# Fitting a nanobody to the helices of prophage PssSM-02

The helical surface of prophage PssSM-02 considered here mixes acidic side chains with exposed nonpolar groups and glycines. A binder has to cover the nonpolar parts closely without shutting the neighbouring charges away from water unpartnered.

Target sequence: MEDTPLLVSLLKRMNENQLALGAAIEELSNWVEQRGSTEVAQNIRGALDTLDGNEGFITLALASLAAEGRTKK

Starting nanobody (VHH): QVQLQESGGGLVQAGGSLRLSCAASERTSRMISVGWFRQAPGREREFLAQIRWSTGDPYYAESVKDRTTISRDNAKNTVYLEMNNLNADDTGIYFCAAVYRLSRSRPSIPLYWGQGTQVTVSS

Backbone model:
């Protein structure tokens, strides 16, 4: 089975996209709060908390999978 | 800049227990998750456990879940790993890794590793 390194690379790139989107949304949330829309900013941050939980798990899982993939020959 | 410092390693007798600490250098709400890994000589780094910082929800590798506990102390910005019933196969360098959400607008993977602490299990 030689598809594991490609699959891990794909998942890593998808996670990087999610991290970039989360950071962009957080920046917009801060901008919205500065303009007085505190309730909207709070709602956005609530959604980002869910993403944070998944991001942490995914990032550590990818670190584990990348190490295992490198040993398979 | 985040720095992680592991402590609590050393020489332990077989059948004994270890309690490792991973202290983060920055007090910040951006720490998302912390994991523990280990590496025996000549082997790949092995995942042991991780914890979601905000909730304390743990996740364990199946091979060690029966004898391992991960926990955190919010006030000290520190994560702990306890492992019981140690044997010679548990000898190795133990690393913590932390995931942070950076509030900058550029994409990056916010994963930081500690320097590692040696655990040696003797009979």
């Amino acid at each position: 089975m030689e598809d594991t390194p490609l699959l891990v690379s794909l998942l890593k790139r998808m996670n990087e996209n999610q991290l970039a989107l989360g950071a962009a949304i957080e920046e917009l949330s801060n901008w919205v709060e500065q303009r007085g829309s505190t309730e909207v900013a709070q709602n956005i941050r609530g959604a980002l908390d869910t993403l944070d939980g998944n991001e942490g798990f995914i990032t550590l899982a990818l670190a584990s999978l990348a190490a295992e993939g490198r040993t398979k020959k | 800049q985040v720095q992680l410092q592991e402590s609590g390693g050393g020489l332990v007798q077989a059948g004994g227990s270890l309690r490792l600490s991973c202290a983060a250098s920055e007090r910040t709400s951006r720490m998302i998750s912390v994991g523990w890994f280990r590496q025996a000589p000549g082997r790949e780094r092995e995942f042991l456990a991780q914890i979601r910082w905000s909730t304390g929800d743990p996740y364990y590798a199946e091979s060690v879940k029966d004898r391992t506990t991960i926990s955190r102390d919010n006030a000290k910005n520190t994560v702990y790993l306890e492992m019981n019933n140690l044997n010679a196969d548990d000898t190795g360098i133990y690393f913590c890794a932390a995931v942070y959400r950076l509030s900058r607008s550029r994409p990056s993977i916010p994963l930081y590793w500690g320097q590692g602490t040696q655990v040696t299990v003797s009979s």

All structures were computational predictions, and every effect was calculated at the modelled interface, not measured. Numbering runs sequentially along each chain and follows no antibody scheme.

Initially, the nanobody's CDR1 lay against the target's Asp52 and Gly56, and CDR2 met Asp49, Gly53, Phe57 and Leu60. CDR3 reached Ala20, Asp52, Gly56, Thr59 and Leu60, while the framework covered Leu60, Ser64 and Thr71. Each variant was made from, and compared with, the parent sequence, meaning the best design up to that point. Replacements were carried forward only where stated.

## 1. I32L+P110N

The binder's Ile32, in CDR1, rested against the target's Asp52, and Pro110, in CDR3, grazed the target's Leu19. Replacing both was predicted to strengthen binding, and the variant became the parent sequence.

Leu32 kept Asp52 and also reached the target's Glu55, while Asn110 found no lasting partner. Contact with the target's Thr59 passed from Leu111 to Ile109. Leucine's more distant branch point may have helped it span both acidic side chains, but the two replacements were not separated.

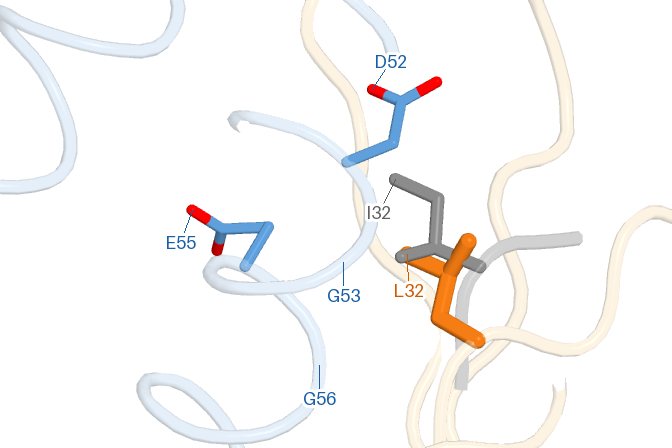
I32L beside the target's Asp52, Glu55 and Gly56, with the old side chain gray, the new one orange and target residues blue. Each close-up shows one of several predicted models, with close polar atoms joined by dashes; only those that persist from model to model count as bonds in the text.

## 2. D57S

The binder's Asp57, in CDR2, had no persistent contact with the target. With serine there, predicted binding was essentially unchanged.

Ser57 also stayed clear, although the binder's Leu111 regained the target's Thr59. Removing a negative charge might help near an acidic surface, but this one was probably too distant to matter.

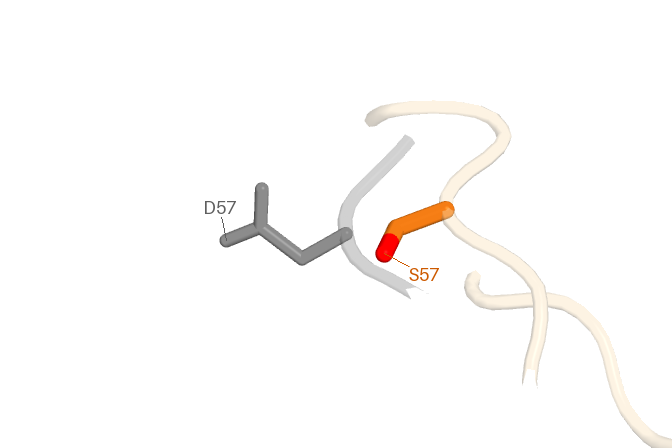
D57S, with no target residue near enough to be drawn.

## 3. V99W+L111V

Within CDR3, Val99 sat against the target's Gly56, Thr59 and Leu60, and Leu111 skimmed Thr59, Leu60 and Ala63. This pair of replacements was predicted to destabilize the complex severely.

No reliable binding arrangement emerged. Tryptophan may have been too large for a space that valine filled close to the helix, though shortening Leu111 could also have contributed.

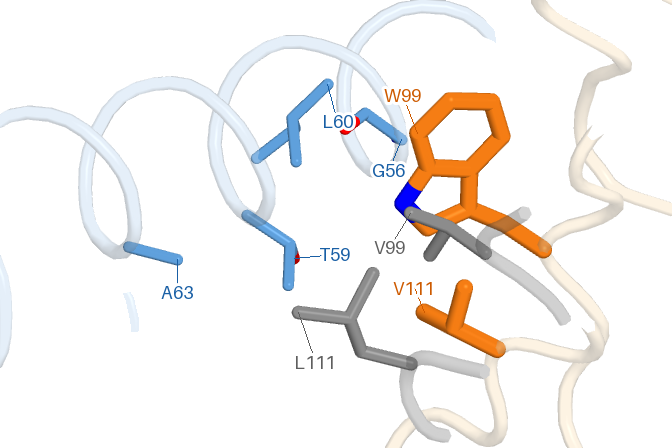
V99W+L111V with the target's Gly56, Thr59, Leu60 and Ala63.

## 4. S33R+I109V

Ser33 of CDR1 lay on the target's Gly56, and Ile109 of CDR3 touched the target's Leu19, Glu55 and Thr59. The predicted effect of replacing them was negative.

Arg33 contacted Gly56 and the target's Phe57 and hydrogen-bonded to the backbone of Gly53, while Val109 gave up Leu19. The binder's Leu32 lost Asp52, and its Gln50 lost a hydrogen bond to the Phe57 backbone. A long side chain over a helix glycine may have gained its contacts by displacing its neighbours.

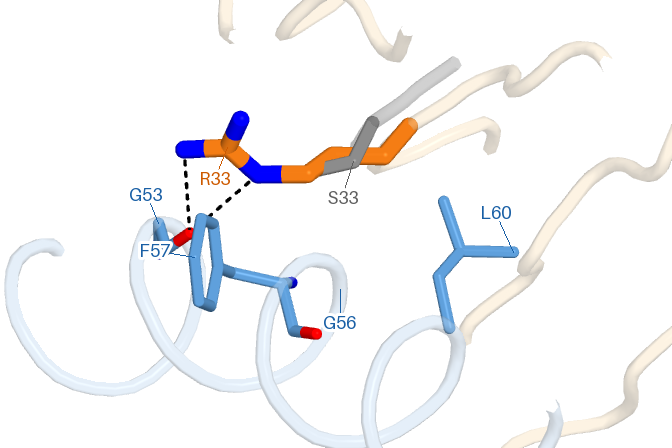
S33R near the target's Gly53, Gly56, Phe57 and Leu60.

## 5. A97L+R104H

In CDR3, Ala97 only just reached the target's Leu60, and Arg104 leaned on the target's Glu26. Together, the replacements were expected to reduce affinity.

Leu97 settled against Leu60, as did the binder's Phe37, but His104 had no stable contact, and Leu111 took over the target's Thr59 from Ile109. The added nonpolar contact may not have compensated for exchanging a long cation beside an acid for a shorter, mostly neutral ring.

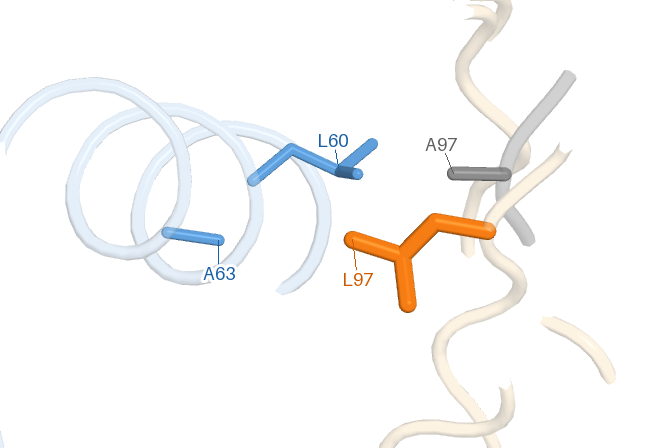
A97L with the target's Leu60 and Ala63.

## 6. L32D+I109K

The binder's Leu32 covered the target's Asp52 and Glu55, while Ile109 met Leu19, Glu55 and Thr59. Introducing charges at both positions was predicted to weaken binding.

Asp32 made only faint contact with the target's Asp52 and Gly56, Lys109 held no partner, and the binder's Gln50 lost its hydrogen bond to the Phe57 backbone. Aspartate was probably repelled by the nearby acids, and lysine apparently could not substitute for a compact nonpolar group.

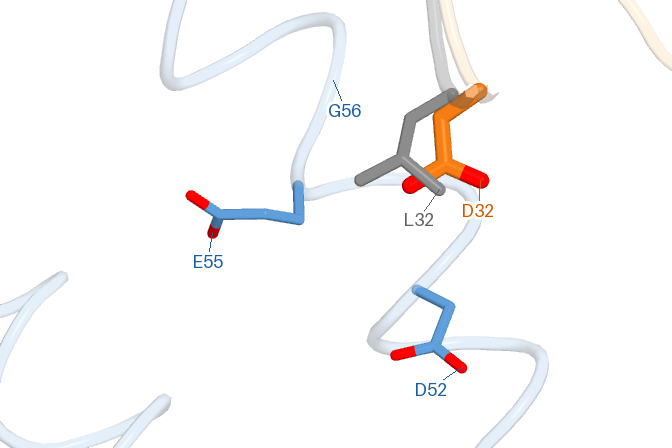
L32D facing the target's Asp52, Glu55 and Gly56.

## 7. V34D+V99S

Val34 of CDR1 brushed the target's Leu60, and Val99 of CDR3 lay across Gly56, Thr59 and Leu60. With both made polar, predicted binding was reduced.

Asp34 remained marginal, and Ser99 retained only Thr59. Gains elsewhere, including a salt bridge from the binder's Arg101 to the target's Glu26, did not make up the difference. Serine likely left the nonpolar patch poorly covered, and a charge at the usually inward-facing position 34 may have strained the nanobody itself.

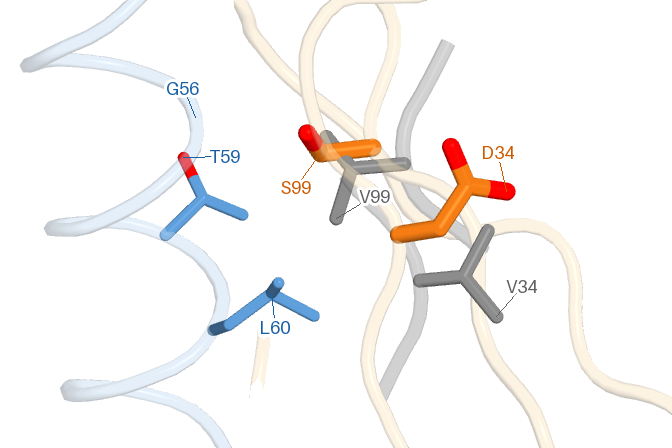
V34D+V99S beside the target's Gly56, Thr59 and Leu60.

## 8. S33A

The binder's Ser33 rested on the target's Gly56. Removing its hydroxyl left predicted binding about the same.

Ala33 made the same contact. Together with the Arg33 variant, this suggested that small size mattered more here than hydrogen bonding.

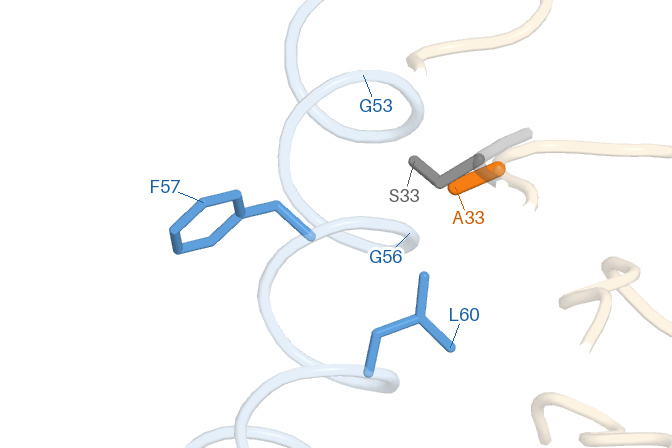
S33A with the target's Gly53, Gly56, Phe57 and Leu60.

## 9. S105Y+L111W

Both CDR3 residues touched the target only lightly, Ser105 at Glu27 and Leu111 at Thr59, Leu60 and Ala63. Aromatic replacements at the two sites were expected to reduce affinity sharply.

The complex could not be modelled with confidence. A light contact need not imply spare room, and either ring may have obstructed the loop's approach.

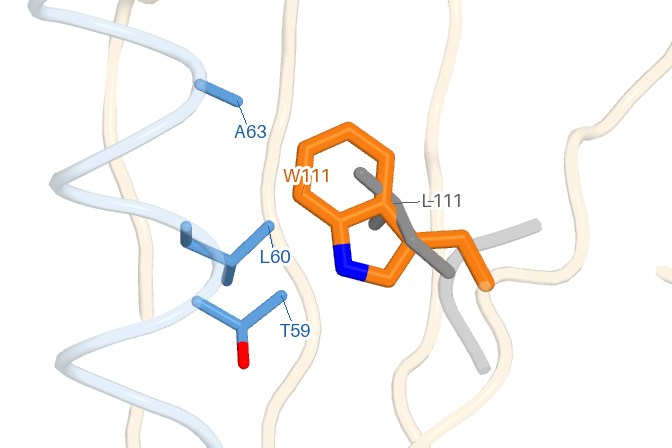
L111W near the target's Thr59, Leu60 and Ala63.

## 10. I109V

Ile109 of CDR3 contacted the target's Leu19, Glu55 and Thr59. Shortening it to valine was expected to enhance affinity, and this variant became the parent sequence.

Val109 kept Glu55 and Thr59, released Leu19 and added nothing, so the contacts did not explain the gain. The smaller branched group may simply have fitted more comfortably. The result also pointed to S33R as the liability in variant 4, which had included this same replacement.

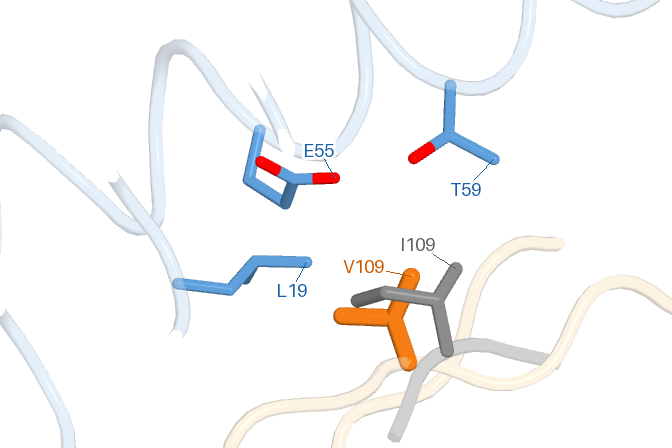
I109V among the target's Leu19, Glu55 and Thr59.

## 11. S105A+L111Y

The binder's Ser105 lay at the edge of the target's Ala23, Glu26 and Glu27, and Leu111 skimmed Thr59, Leu60 and Ala63. The predicted effect of this pair was strongly negative.

Ala105 drew away from the target, while Tyr111 pressed against Thr59 and Ala63. The ring may have wedged the surfaces apart, although the loss of the serine hydroxyl could have shared the cost.

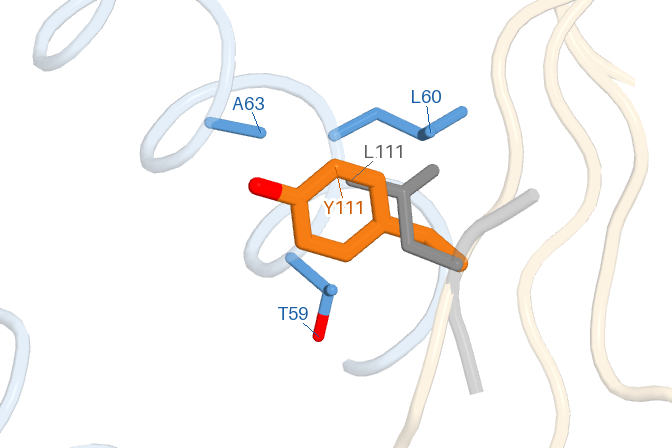
L111Y with the target's Thr59, Leu60 and Ala63.

## 12. L32R+S105A

Leu32 of CDR1 spanned the target's Asp52 and Glu55, and Ser105 of CDR3 grazed Ala23, Glu26 and Glu27. The variant was predicted to destabilize the complex.

The binder's Arg32 and Arg101 both formed salt bridges with Glu55, but position 32 lost Asp52, Ala105 had no steady partner, and Arg104 left Glu26. Exposed salt bridges compete with water, and these may have been worth less than the contacts surrendered.

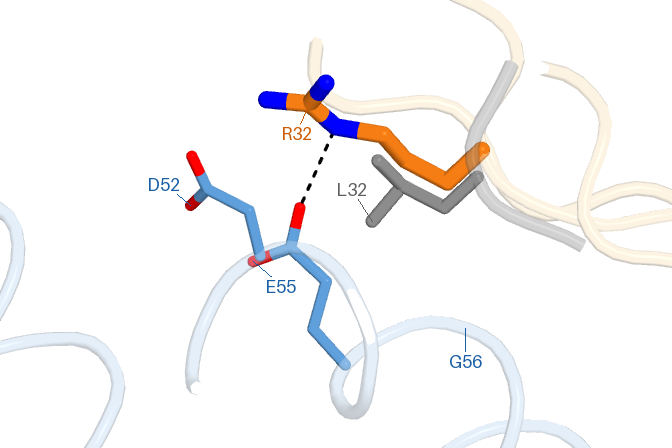
L32R beside the target's Asp52, Glu55 and Gly56.

## 13. R101Q

Arg101 of CDR3 formed a salt bridge with the target's Asp52. Glutamine in its place was predicted to weaken binding.

Gln101 scarcely reached Asp52. Because this was the only replacement, it was good evidence that arginine's charge and reach were useful here, and that polarity alone was insufficient.

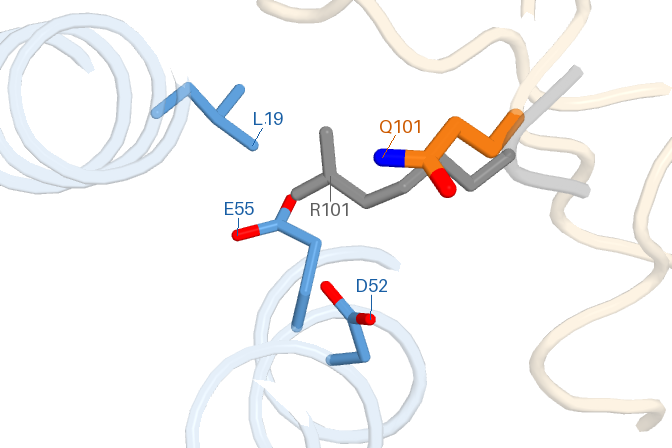
R101Q with the target's Leu19, Asp52 and Glu55.

## 14. V99L+R106H

In CDR3, Val99 covered the target's Gly56, Thr59 and Leu60, while Arg106 lightly touched the target's Ala23. Predicted binding was greatly reduced when both were replaced.

No dependable model of the complex resulted. The role of His106 was unresolved, but the earlier tryptophan and serine variants were consistent with position 99 needing a nonpolar group of about valine's size and shape.

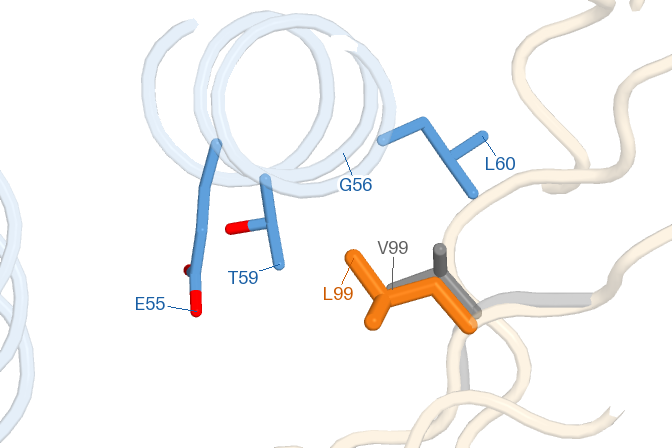
V99L near the target's Glu55, Gly56, Thr59 and Leu60.

## 15. Y59L+P107G

The binder's Tyr59, in CDR2, lay against the target's Phe57, and Pro107, in CDR3, sat on the target's Leu19, Ala20 and Ala23. These replacements were expected to reduce affinity.

Leu59 still met Phe57, whereas Gly107 only brushed Leu19 and Ala23. Losing proline probably removed nonpolar surface and loosened the loop, though the lost aromatic pairing at position 59 may also have mattered.

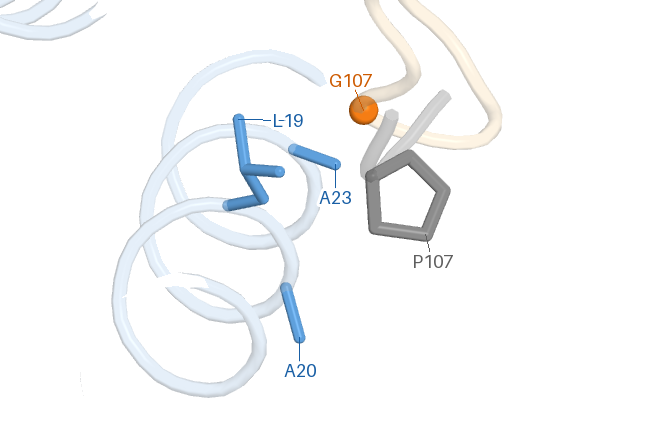
P107G with the target's Leu19, Ala20 and Ala23.

## 16. L32T+V109I

The binder's Leu32 touched the target's Asp52 and Glu55, and Val109 touched Glu55 and Thr59. The combination was predicted to weaken binding considerably.

Thr32 kept only Asp52, Ile109 had no consistent contact, and the binder's Pro107 slipped off the target's Ala23. Undoing the favorable valine replacement likely explained part of the loss, and threonine's shorter reach may have compounded it, leaving neither position on Glu55.

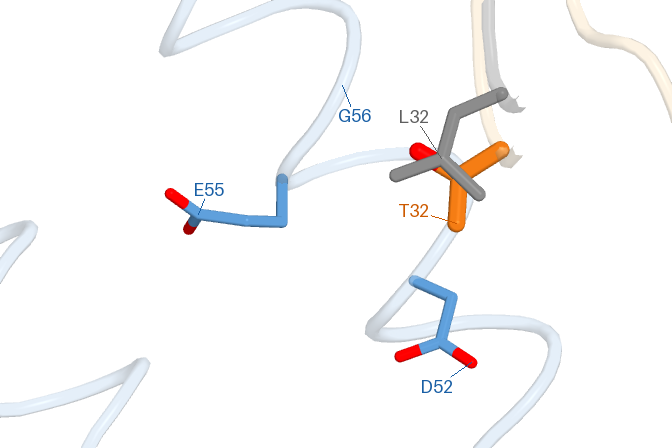
L32T beside the target's Asp52, Glu55 and Gly56.

## 17. S33A+R106L

Ser33 of CDR1 lay on the target's Gly56, and Arg106 of CDR3 just reached the target's Ala23. The pair was predicted to stabilize the complex, and the variant became the parent sequence.

Ala33 and Leu106 made the same contacts as their predecessors, and the binder's Pro107 lost the target's Leu19, so the contacts offered no clear explanation. S33A alone had been neutral in an earlier parent sequence. This hinted at an effect of Leu106, perhaps on loop shape, but R106L was never tested alone.

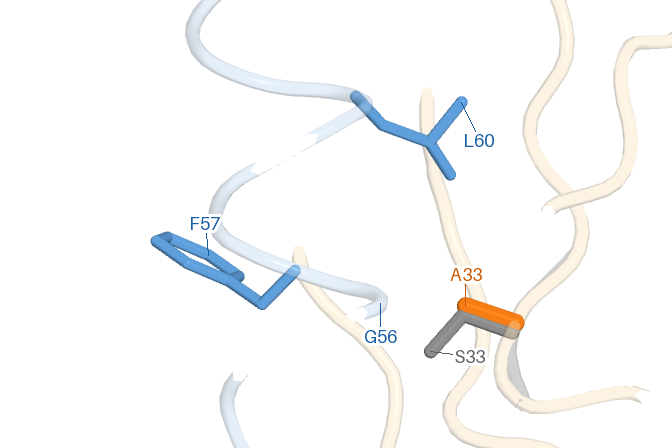
S33A with the target's Gly56, Phe57 and Leu60.

## 18. R104Y

In this parent sequence, Arg104 of CDR3 lay along the target's Glu26 and Leu48, hydrogen-bonded to the Arg45 backbone, and formed salt bridges with Asp49 and Asp52. With tyrosine there, the predicted effect was negative.

Tyr104 retained only Glu26. The binder's Pro107 recovered the target's Leu19, but Ser105 lost a hydrogen bond to Glu27 and Leu111 left Thr59. A neutral ring apparently could not reproduce the flexible cation's network, consistent with the earlier histidine variant.

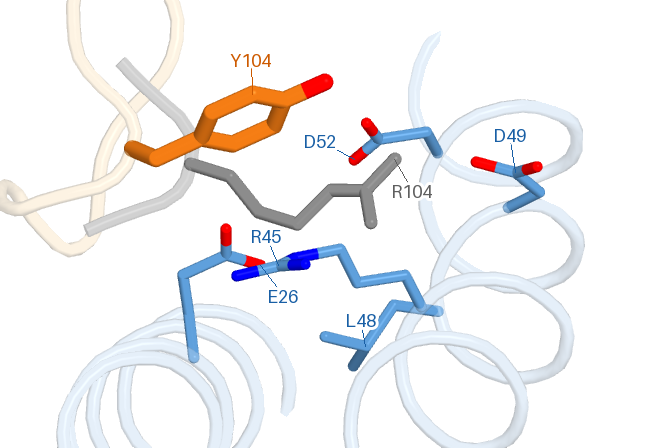
R104Y among the target's Glu26, Arg45, Leu48, Asp49 and Asp52.

## The resulting design and the target's preferences

The best design overall was variant 17, carrying I32L+S33A+R106L+I109V+P110N. It was predicted to bind much more strongly than the starting nanobody, with moderate confidence in the modelled interface.

Final sequence: QVQLQESGGGLVQAGGSLRLSCAASERTSRMLAVGWFRQAPGREREFLAQIRWSTGDPYYAESVKDRTTISRDNAKNTVYLEMNNLNADDTGIYFCAAVYRLSRSLPSVNLYWGQGTQVTVSS

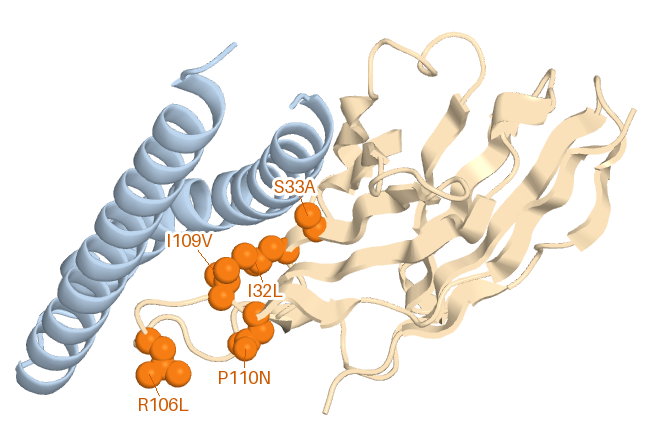
The whole final complex, with the target pale blue, the binder pale orange and side chains that differ from the start as orange spheres.

The predictions favored compact side chains along the target's Glu55-to-Leu60 stretch: the binder's Val99 over Gly56, Thr59 and Leu60, Val109 against Glu55 and Thr59, and alanine or serine at position 33 over Gly56. Leu32 and Leu111 flanked these, while Pro107 covered the target's Ala20 and Ala23.

For the target's acids, the predictions favored long cations at particular positions, with the binder's Arg101 paired to Asp52 and Arg104 to Asp49 and Asp52. Support came from the binder's Gln50 and Tyr59 at the target's Phe57, its Ser105 at Glu27, and its framework residues Phe37, Phe47 and Glu44 around the target's Ser64, Arg70 and Thr71.

The clearest thing to avoid was neutralizing Arg101 or Arg104. On the less direct evidence of paired replacements, the predictions also disfavored bulk at binder positions 33, 99 and 111, polarity at 99, charge at 32 or 109, and glycine at 107. Additional contacts were no guarantee of stronger predicted binding, which favored a close fit over the helix with arginines reaching the acids beside it.